The target is a YlxR domain-containing protein from Actinomycetes.

Target sequence: MQPRDPSRDVGAPAPASQEPVRTCVGCRGRASRSVLVRVVQVDGRAVVDEHRRMPGRGAWLHPDPACLAQALKRRALPRALRVSELDVAGLAVG

Starting antibody Fv, numbered sequentially along each chain: VH: QVQLVQSGAEVKKPGASVKVSCKASGYTFTAYDIHWVRQAPGQGLEWIGYIYPGSGSTYYNQKFKNRVTMTRDTSTSTAYMELSRLRSEDTAVYYCARLDTLDDGDIEALGIWGQGTTLTVSS VL: DIQMTQSPSSLSASVGDRVTITCKASQSDSELLSNFLNWYQQKPGKAPKLLIYAASSLQSGVPSRFSGSGSGTDFTLTISPVQAEDFATYYCQQELDLPWTFGAGTKLELK

Modelled complex:
């Protein structure tokens, strides 16, 4: 039995204030950042920041290829990262 | 104060072109999409397309693809929509709107609208 | 393209009434449409004003007498109680897929 993932619900109450909450740029669900993947840009390329130590602005996604696909369809990643163009070749989550 | 101010009313003949401007102020112009939406007299809202001013990238509703061009001038923080080969059916109010970020900056919707530019196309 | 069908096209109400406006999408390929469903209010001669985003979230400054609900393809805007300033036209709009589409509008008139 797989539990429902409440982190995909827009408007869900934030977790108790122990952790920062972020919005998945793909599905617009809010979740603790501990369950999300951080993506940053380096020289115009989108890269997964596995250890969450890379400098700069980050965008957050569920580790689910469907969330990445939706973000790409809507061009959400360049906007979230505040860049004009973004190379997403080879970017994968999940 | 975030604001979009549009150019004034236009009267055109069929076959002509019109270029509507939308001057942004109070925010970083290159960071937010500008959408264009029109409304014929007594009718509903119709989405035309958008431009991302940071890159100049555009997407047009296929209904308008061969007649609409969206551009911007980042030095004046102004977006433009040009519609060519005008027909009487293009008579409408044309709005620009910013794709706003809401809820901690993570959700997007058309939250800031210009005042509208009335276009009349008649013989 | 996702078509948005609003009903009714118009209705009359008195101050103090409860009013419900519906919006139905022609399709949804996923359960995500509610995260991308918006409601706007438009008064004559004015630009649309965002009321509700993500089906049920109130935009800043919008009174709590406005509420939105729905999921799948079926969505509802409720105004309760109706106030004098609420007589206007209301539009739903989806931003899940391009081209973005609006409903045809529902005109709320004083009776």
């Amino acid at each position: 039995m797989q539990p429902r993932d409440p982190s995909r619900d827009v408007g869900a109450p934030a977790p108790a204030s122990q952790e920062p909450v972020r919005t998945c740029v793909g599905c617009r669900g809010r979740a603790s950042r501990s369950v999300l993947v951080r993506v940053v840009q380096v020289d115009g390329r989108a890269v997964v920041d596995e250890h969450r130590r890379m400098p700069g602005r980050g965008a957050w996604l569920h580790p689910d290829p469907a969330c990445l696909a939706q973000a790409l369809k809507r061009r959400a990643l360049p906007r979230a990262l505040r860049v004009s163009e973004l190379d997403v070749a080879g970017l994968a989550v999940g | 104060q975030v604001q979009l101010v549009q150019s004034g009313a236009e009267v055109k003949k069929p076959g002509a072109s019109v270029k509507v401007s939308c001057k942004a102020s109070g925010y970083t112009f290159t960071a937010y999409d500008i959408h264009w939406v029109r409304q014929a007299p007594g009718q509903g809202l119709e989405w035309i397309g958008y431009i991302y001013p940071g890159s100049g990238s555009t997407y047009y509703n296929q209904k308008f693809k061969n007649r609409v061009t969206m551009t911007r001038d980042t030095s004046t923080s102004t977006a433009y929509m040009e519609l060519s080969r005008l027909r009487s059916e293009d008579t409408a109010v044309y709005y620009c709107a910013r794709l706003d970020t809401l809820d901690d900056g993570d959700i997007e919707a058309l939250g800031i609208w210009g005042q509208g530019t009335t276009l009349t196309v008649s013989s | 393209d996702i078509q948005m069908t609003q009903s009714p096209s118009s209705l009359s109400a008195s101050v103090g009434d409860r009013v419900t406006i519906t919006c139905k999408a022609s399709q949804s390929d996923s359960e995500l449409l509610s995260n991308f469903l918006n409601w706007y209010q438009q008064k004559p001669g004015k630009a649309p004003k965002l009321l509700i985003y993500a089906a049920s979230s109130l935009q800043s400054g919008v009174p709590s007498r406005f509420s939105g609900s729905g999921s799948g393809t079926d969505f509802t805007l409720t105004i309760s109680p109706v106030q004098a300033e609420d007589f206007a036209t209301y539009y739903c709009q989806q931003e899940l897929d391009l081209p973005w589409t609006f409903g045809a509008g529902t005109k709320l008139e004083l009776k």

All structures and binding effects described here are model predictions, and experiments might show something different.

## Step 1: heavy S55L and I107Y, light D97E

With heavy S55L, heavy I107Y and light D97E, the antibody is predicted to bind more weakly than the starting design, which remains the incumbent. Originally, heavy S55 in CDR-H2 rests against target S84, heavy I107 in CDR-H3 lies against target R28, and light D97 in CDR-L3 forms a salt bridge with target K73. Each replacement is larger and may crowd its site, but the variant cannot be placed reliably, and no single mutation can be blamed.

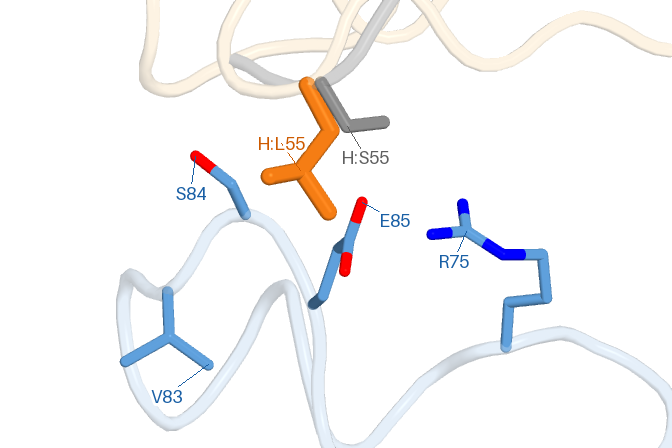
Heavy S55L laid onto the earlier pose near target V83, S84 and E85, with the old side chain gray, the new one orange and target residues blue. Throughout, dashed lines are the polar contacts of just the one model drawn; only those that persist from model to model count as bonds in the text.

## Step 2: heavy Y52L, light F36E

Pairing heavy Y52L with light F36E also gives weaker predicted binding, and neither is kept. In the incumbent, heavy Y52 in CDR-H2 hydrogen-bonds to the backbone of target V83 and touches S84, while light F36 in CDR-L1 sits against target R28 and R74. Aromatic rings offer broad packing surfaces, well suited to arginine. Losing them is a plausible cost, although the variant's own contacts are uncertain.

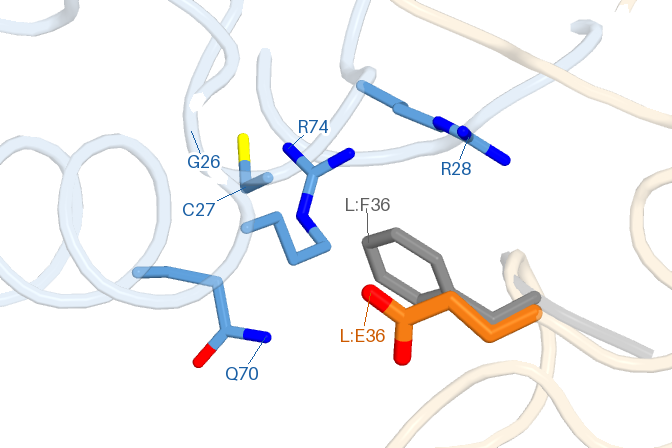
Light F36E superimposed on the earlier pose, beside target C27, R28 and R74.

## Step 3: heavy D104S and D106A

The CDR-H3 mutations heavy D104S and D106A yield a design predicted to bind more tightly, and it becomes the incumbent. Heavy D104 had no stable contact, and the serine only grazes target R57 and A80. Heavy A106 lies against target T23, as the aspartate did. Elsewhere, heavy D33 gains a salt bridge with target R75, and heavy D103 gains a hydrogen bond to target T23 and a salt bridge with R30. Alanine may suit a packing site better than a carboxylate that must shed water, but this step alone cannot separate the mutations.

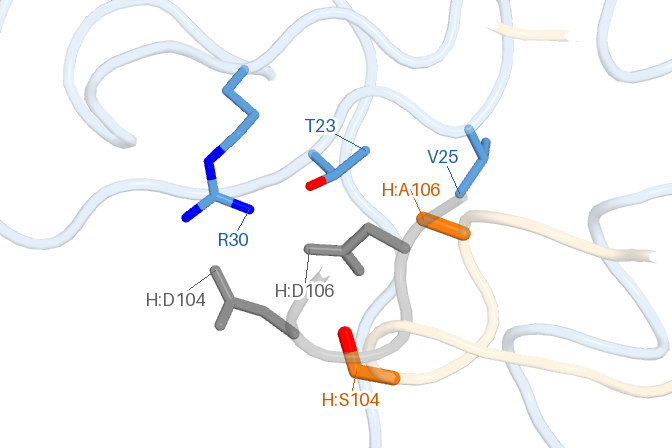
Heavy D106A and D104S with target T23, V25 and R30.

## Step 4: light Q59A and E95R

Light Q59A and E95R together are predicted to make binding far weaker, so the incumbent stands. Light Q59 in CDR-L2 has no persistent contact, whereas light E95 in CDR-L3 forms a salt bridge with target R28. The variant has no dependable pose. Charge reversal is the likelier cause, since it would set one arginine against another.

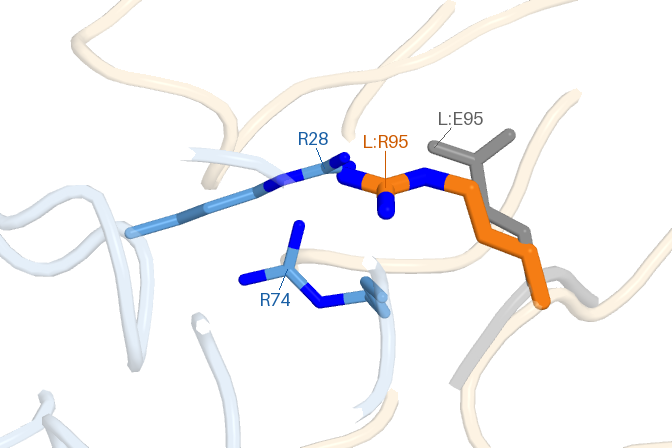
Light E95R laid onto the earlier pose, with target R28 and R74.

## Step 5: heavy G105D

The single mutant heavy G105D is predicted to bind more weakly and is set aside. In the incumbent, this CDR-H3 glycine only brushes target A80, and the aspartate's contacts cannot be assigned with confidence. So slight a contact does not explain the loss, which may instead reflect the shape of the loop in this particular sequence.

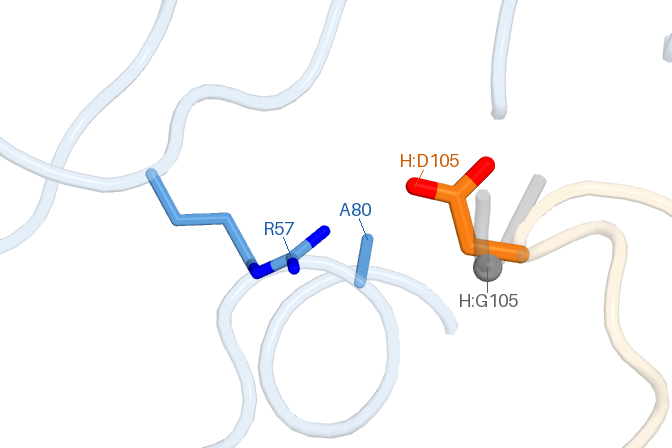
Heavy G105D near target R57 and A80.

## Step 6: heavy Y52F and G54L, light L32M

Heavy Y52F, heavy G54L and light L32M leave predicted binding essentially unchanged, and the incumbent is retained. Heavy Y52 had touched target R75 and S84 and hydrogen-bonded to the S84 backbone; in a shifted pose, the phenylalanine meets target R79 instead. Heavy L54 lies against target V83 and S84, where glycine had only skimmed S84 and E85. Light M32 keeps the contact with target C27 and extends to A66 and Q70.

Light L96 also gains packing and a backbone hydrogen bond with target Q70, while heavy D33 loses its salt bridge with target R75. The new contacts appear roughly to offset the lost ones.

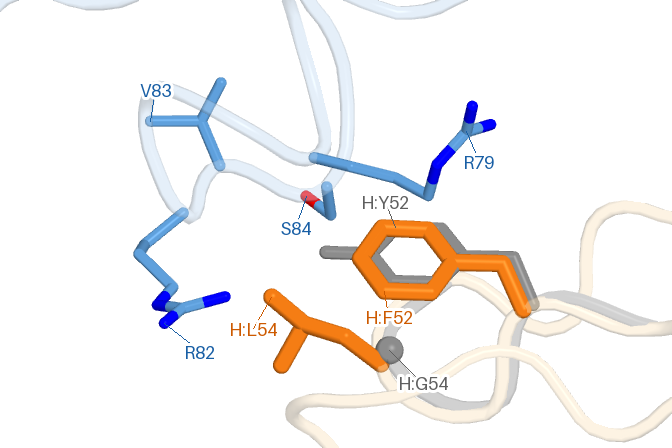
Heavy Y52F and G54L with target R79, R82, V83 and S84, the old binder laid onto the new pose.

## Step 7: light F36W

Light F36W is predicted to bind far more weakly and is not carried forward. The incumbent's phenylalanine fits against target C27, R28 and R74, whereas no reliable arrangement emerges for tryptophan. Aromatic character alone thus seems insufficient, and the site may lack room for the larger ring system.

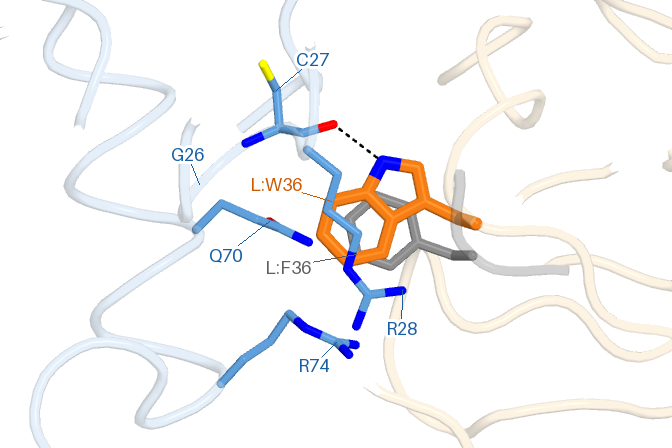
Light F36W among target C27, R28, Q70 and R74.

## Step 8: heavy G105R

Much weaker binding is predicted for heavy G105R, leaving the incumbent in place. Glycine's marginal contact with target A80 gives way to a complex that cannot be modelled confidently. A long, positive side chain is probably a poor match for this arginine-rich surface, though its bulk may also matter.

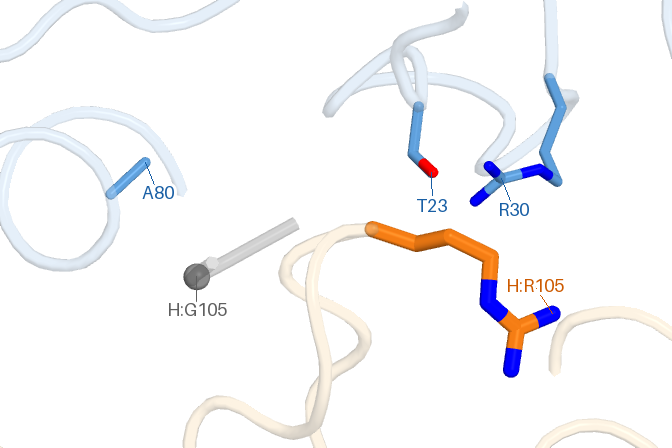
Heavy G105R superimposed on the earlier pose, with target T23, R30 and A80.

## Step 9: light L32G

With light L32G, the design is predicted to bind more weakly, and leucine is retained. This CDR-L1 side chain rests against target C27. The variant's placement is uncertain, but glycine would remove that hydrophobic contact and could also loosen the loop.

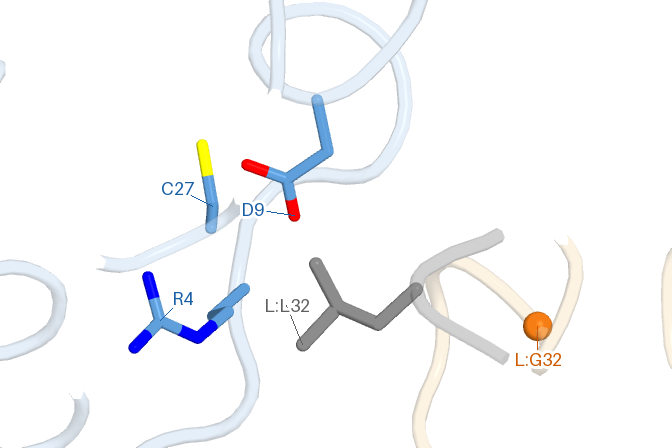
Light L32G laid onto the earlier pose, with target R4, D9 and C27.

## Step 10: heavy G105T and E108Q, light D97Y

The combination of heavy G105T, heavy E108Q and light D97Y is predicted to bind far more weakly and is discarded. In the incumbent, heavy E108 in CDR-H3 forms salt bridges with target R28, R74 and R79, light D97 pairs with target K73, and heavy G105 hardly reaches target A80. No trustworthy pose is available for comparison. Neutralizing both acids probably costs these salt bridges, but the share of each mutation is unknown.

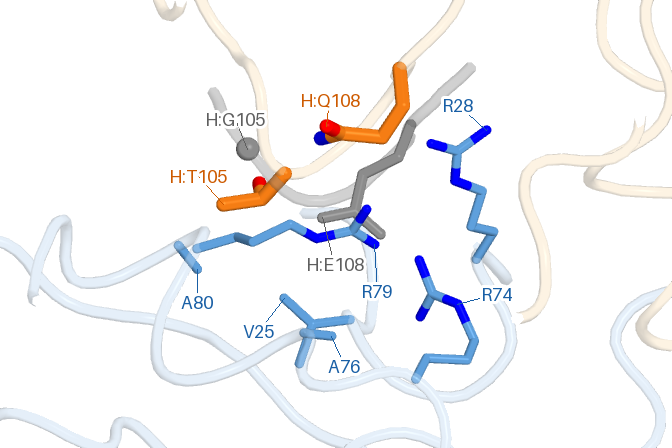
Heavy E108Q and G105T with target R28, R74, R79 and A80.

## Step 11: heavy S104D

Heavy S104D, which restores the starting residue, is predicted to bind more tightly and becomes the incumbent. Where serine had only fleeting contact with target R57 and A80, aspartate settles against target T23 and hydrogen-bonds to its side chain and backbone. This apparently outweighs heavy D103 losing its bonds to target T23 and R30. The design now differs from the start only by heavy D106A, so the gain in step 3 can be traced to the alanine.

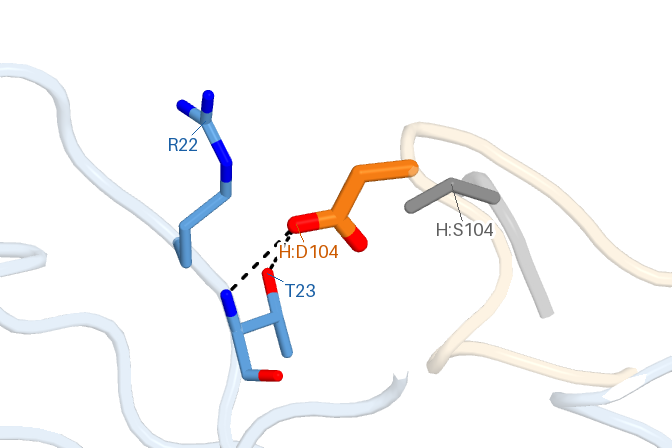
Heavy S104D beside target R22 and T23.

## Step 12: heavy A31E

Tighter binding is predicted for heavy A31E, and the mutation is carried forward. Alanine at this CDR-H1 position has no lasting contact, whereas glutamate reaches far enough to lie against target R82. Its length and complementary charge may both help. In addition, heavy Y50 gains a hydrogen bond and packing with target R75, and light L32 gains contact with target Q70.

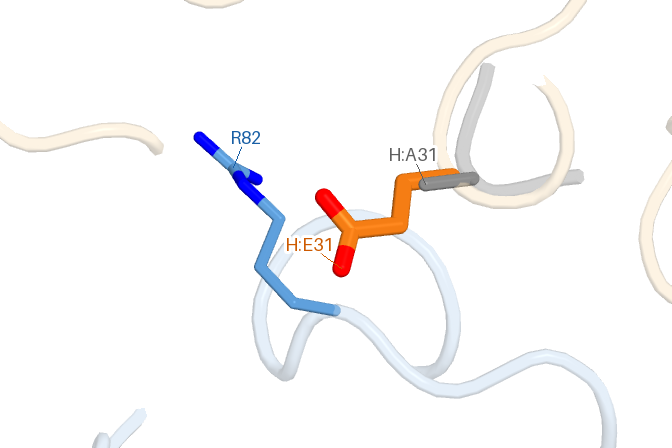
Heavy A31E with target R82.

## Step 13: heavy D104Q

The heavy D104Q variant is predicted to bind more weakly, so aspartate stays. Glutamine gives up the hydrogen bonds and packing at target T23 and merely skims V21 and R22. Heavy D103 recovers its bonds to target T23 and R30, as seen with serine at heavy 104. Both comparisons suggest that heavy D103 compensates only partly for the absence of D104.

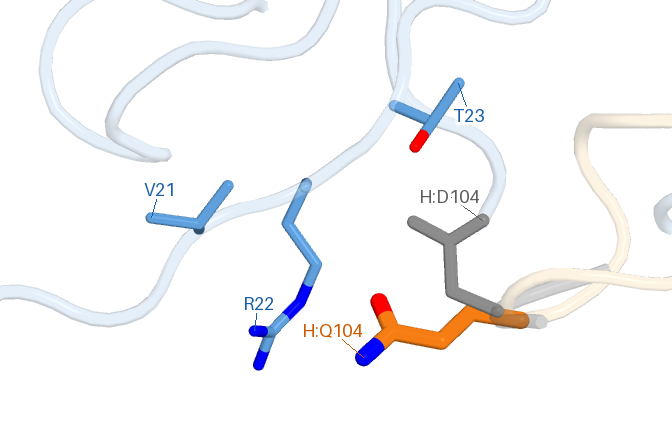
Heavy D104Q near target V21, R22 and T23.

## Step 14: heavy D33N and G105D, light D29A

Heavy D33N, heavy G105D and light D29A produce a design predicted to bind more tightly, and all three pass into the incumbent. Heavy N33 in CDR-H1 still lies against target R79 but lacks the aspartate's salt bridges with R75 and R79. Heavy D105 exchanges glycine's faint contact with target A80 for salt bridges with R57 and R82. Light position 29 makes no steady contact before or after. The backbones of heavy T58 and A106 gain hydrogen bonds to target R75 and R28, respectively, while heavy Y50 loses packing with target R75 and heavy E108 with target R79.

The new salt bridges are an appealing explanation, yet heavy G105D alone weakened predicted binding in step 5. Heavy D104 and E31 have since been installed, and two other acids are removed here. The effect of D105 may therefore depend on its background, and no single mutation can take the credit.

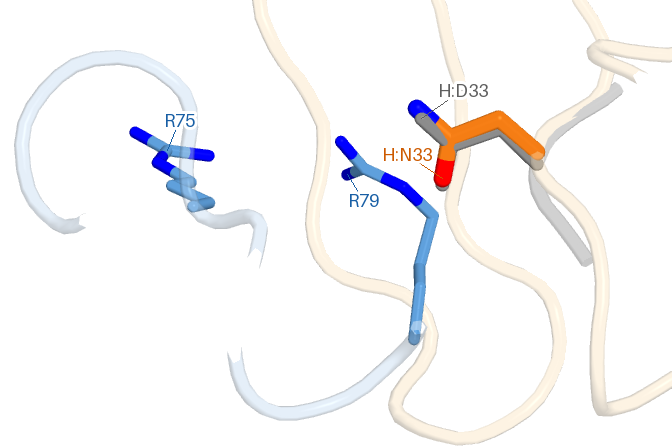
Heavy D33N with target R75 and R79.

## Step 15: heavy Y50T, light L96P

With heavy Y50T and light L96P, binding is predicted to be far weaker, and the incumbent is unchanged. Heavy Y50 in CDR-H2 only grazes target R74 and R75, and light L96 in CDR-L3 lightly touches target Q70, K73 and R74. These contacts do not account for so large a loss, and the variant's pose is unresolved. Proline may distort CDR-L3, or removing the tyrosine ring may leave nearby loops unsupported.

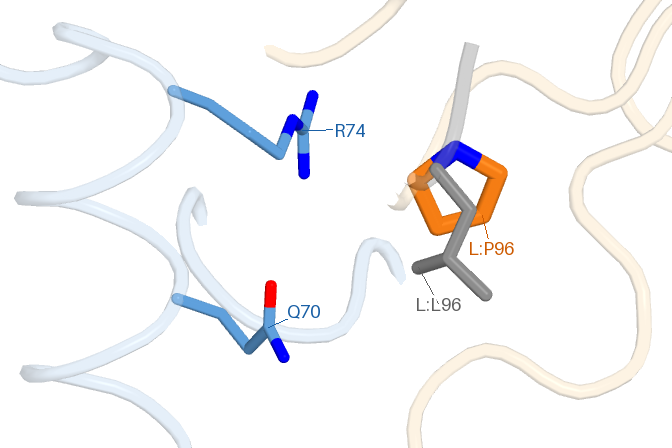
Light L96P near target Q70 and R74.

## The resulting design and the target's preferences

The best design is that of step 14, which carries heavy A31E, D33N, G105D and D106A with light D29A. It is predicted to bind far more tightly than the start, and its interface is modelled with confidence.

Final sequence: VH: QVQLVQSGAEVKKPGASVKVSCKASGYTFTEYNIHWVRQAPGQGLEWIGYIYPGSGSTYYNQKFKNRVTMTRDTSTSTAYMELSRLRSEDTAVYYCARLDTLDDDAIEALGIWGQGTTLTVSS VL: DIQMTQSPSSLSASVGDRVTITCKASQSASELLSNFLNWYQQKPGKAPKLLIYAASSLQSGVPSRFSGSGSGTDFTLTISPVQAEDFATYYCQQELDLPWTFGAGTKLELK

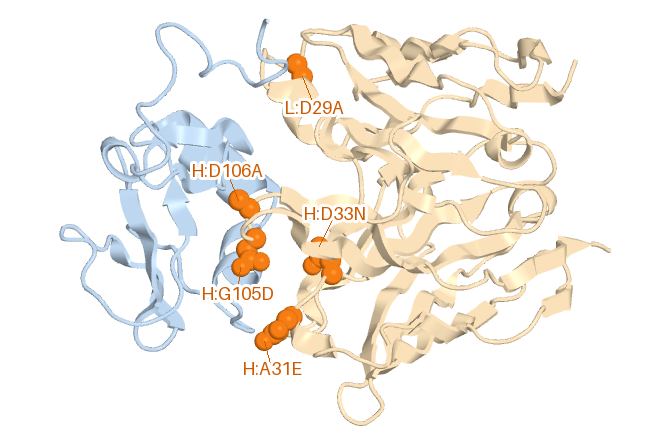
The whole final complex, with the target pale blue, the binder pale orange and side chains that differ from the start as orange spheres.

The predictions favor a binder that meets this basic surface with well-placed acids. Heavy E108 and light E95 converge on target R28, with heavy E108 also reaching target R79. Light D97 pairs with target K73, and heavy E31 with target R82. At heavy 104, aspartate is preferred to serine or glutamine, engaging target T23 and, in the final complex, R30. Heavy D105 bridges target R57 and R82, but is supported only in combination with the other final residues. Acids are not favored everywhere: heavy 106 does better as alanine, tucked against target T23 and V25.

Around these charges, the predictions favor closely fitted packing, with phenylalanine at light 36, a hydrophobic side chain such as leucine at light 32 and, less certainly, an aromatic ring at heavy 52 and isoleucine at heavy 107. They argue against tryptophan at light 36, glycine at light 32 and arginine at heavy 105. Evidence from combined mutations also discourages reversing the charge of light E95, neutralizing heavy E108 and light D97, or pairing heavy Y50T with light L96P.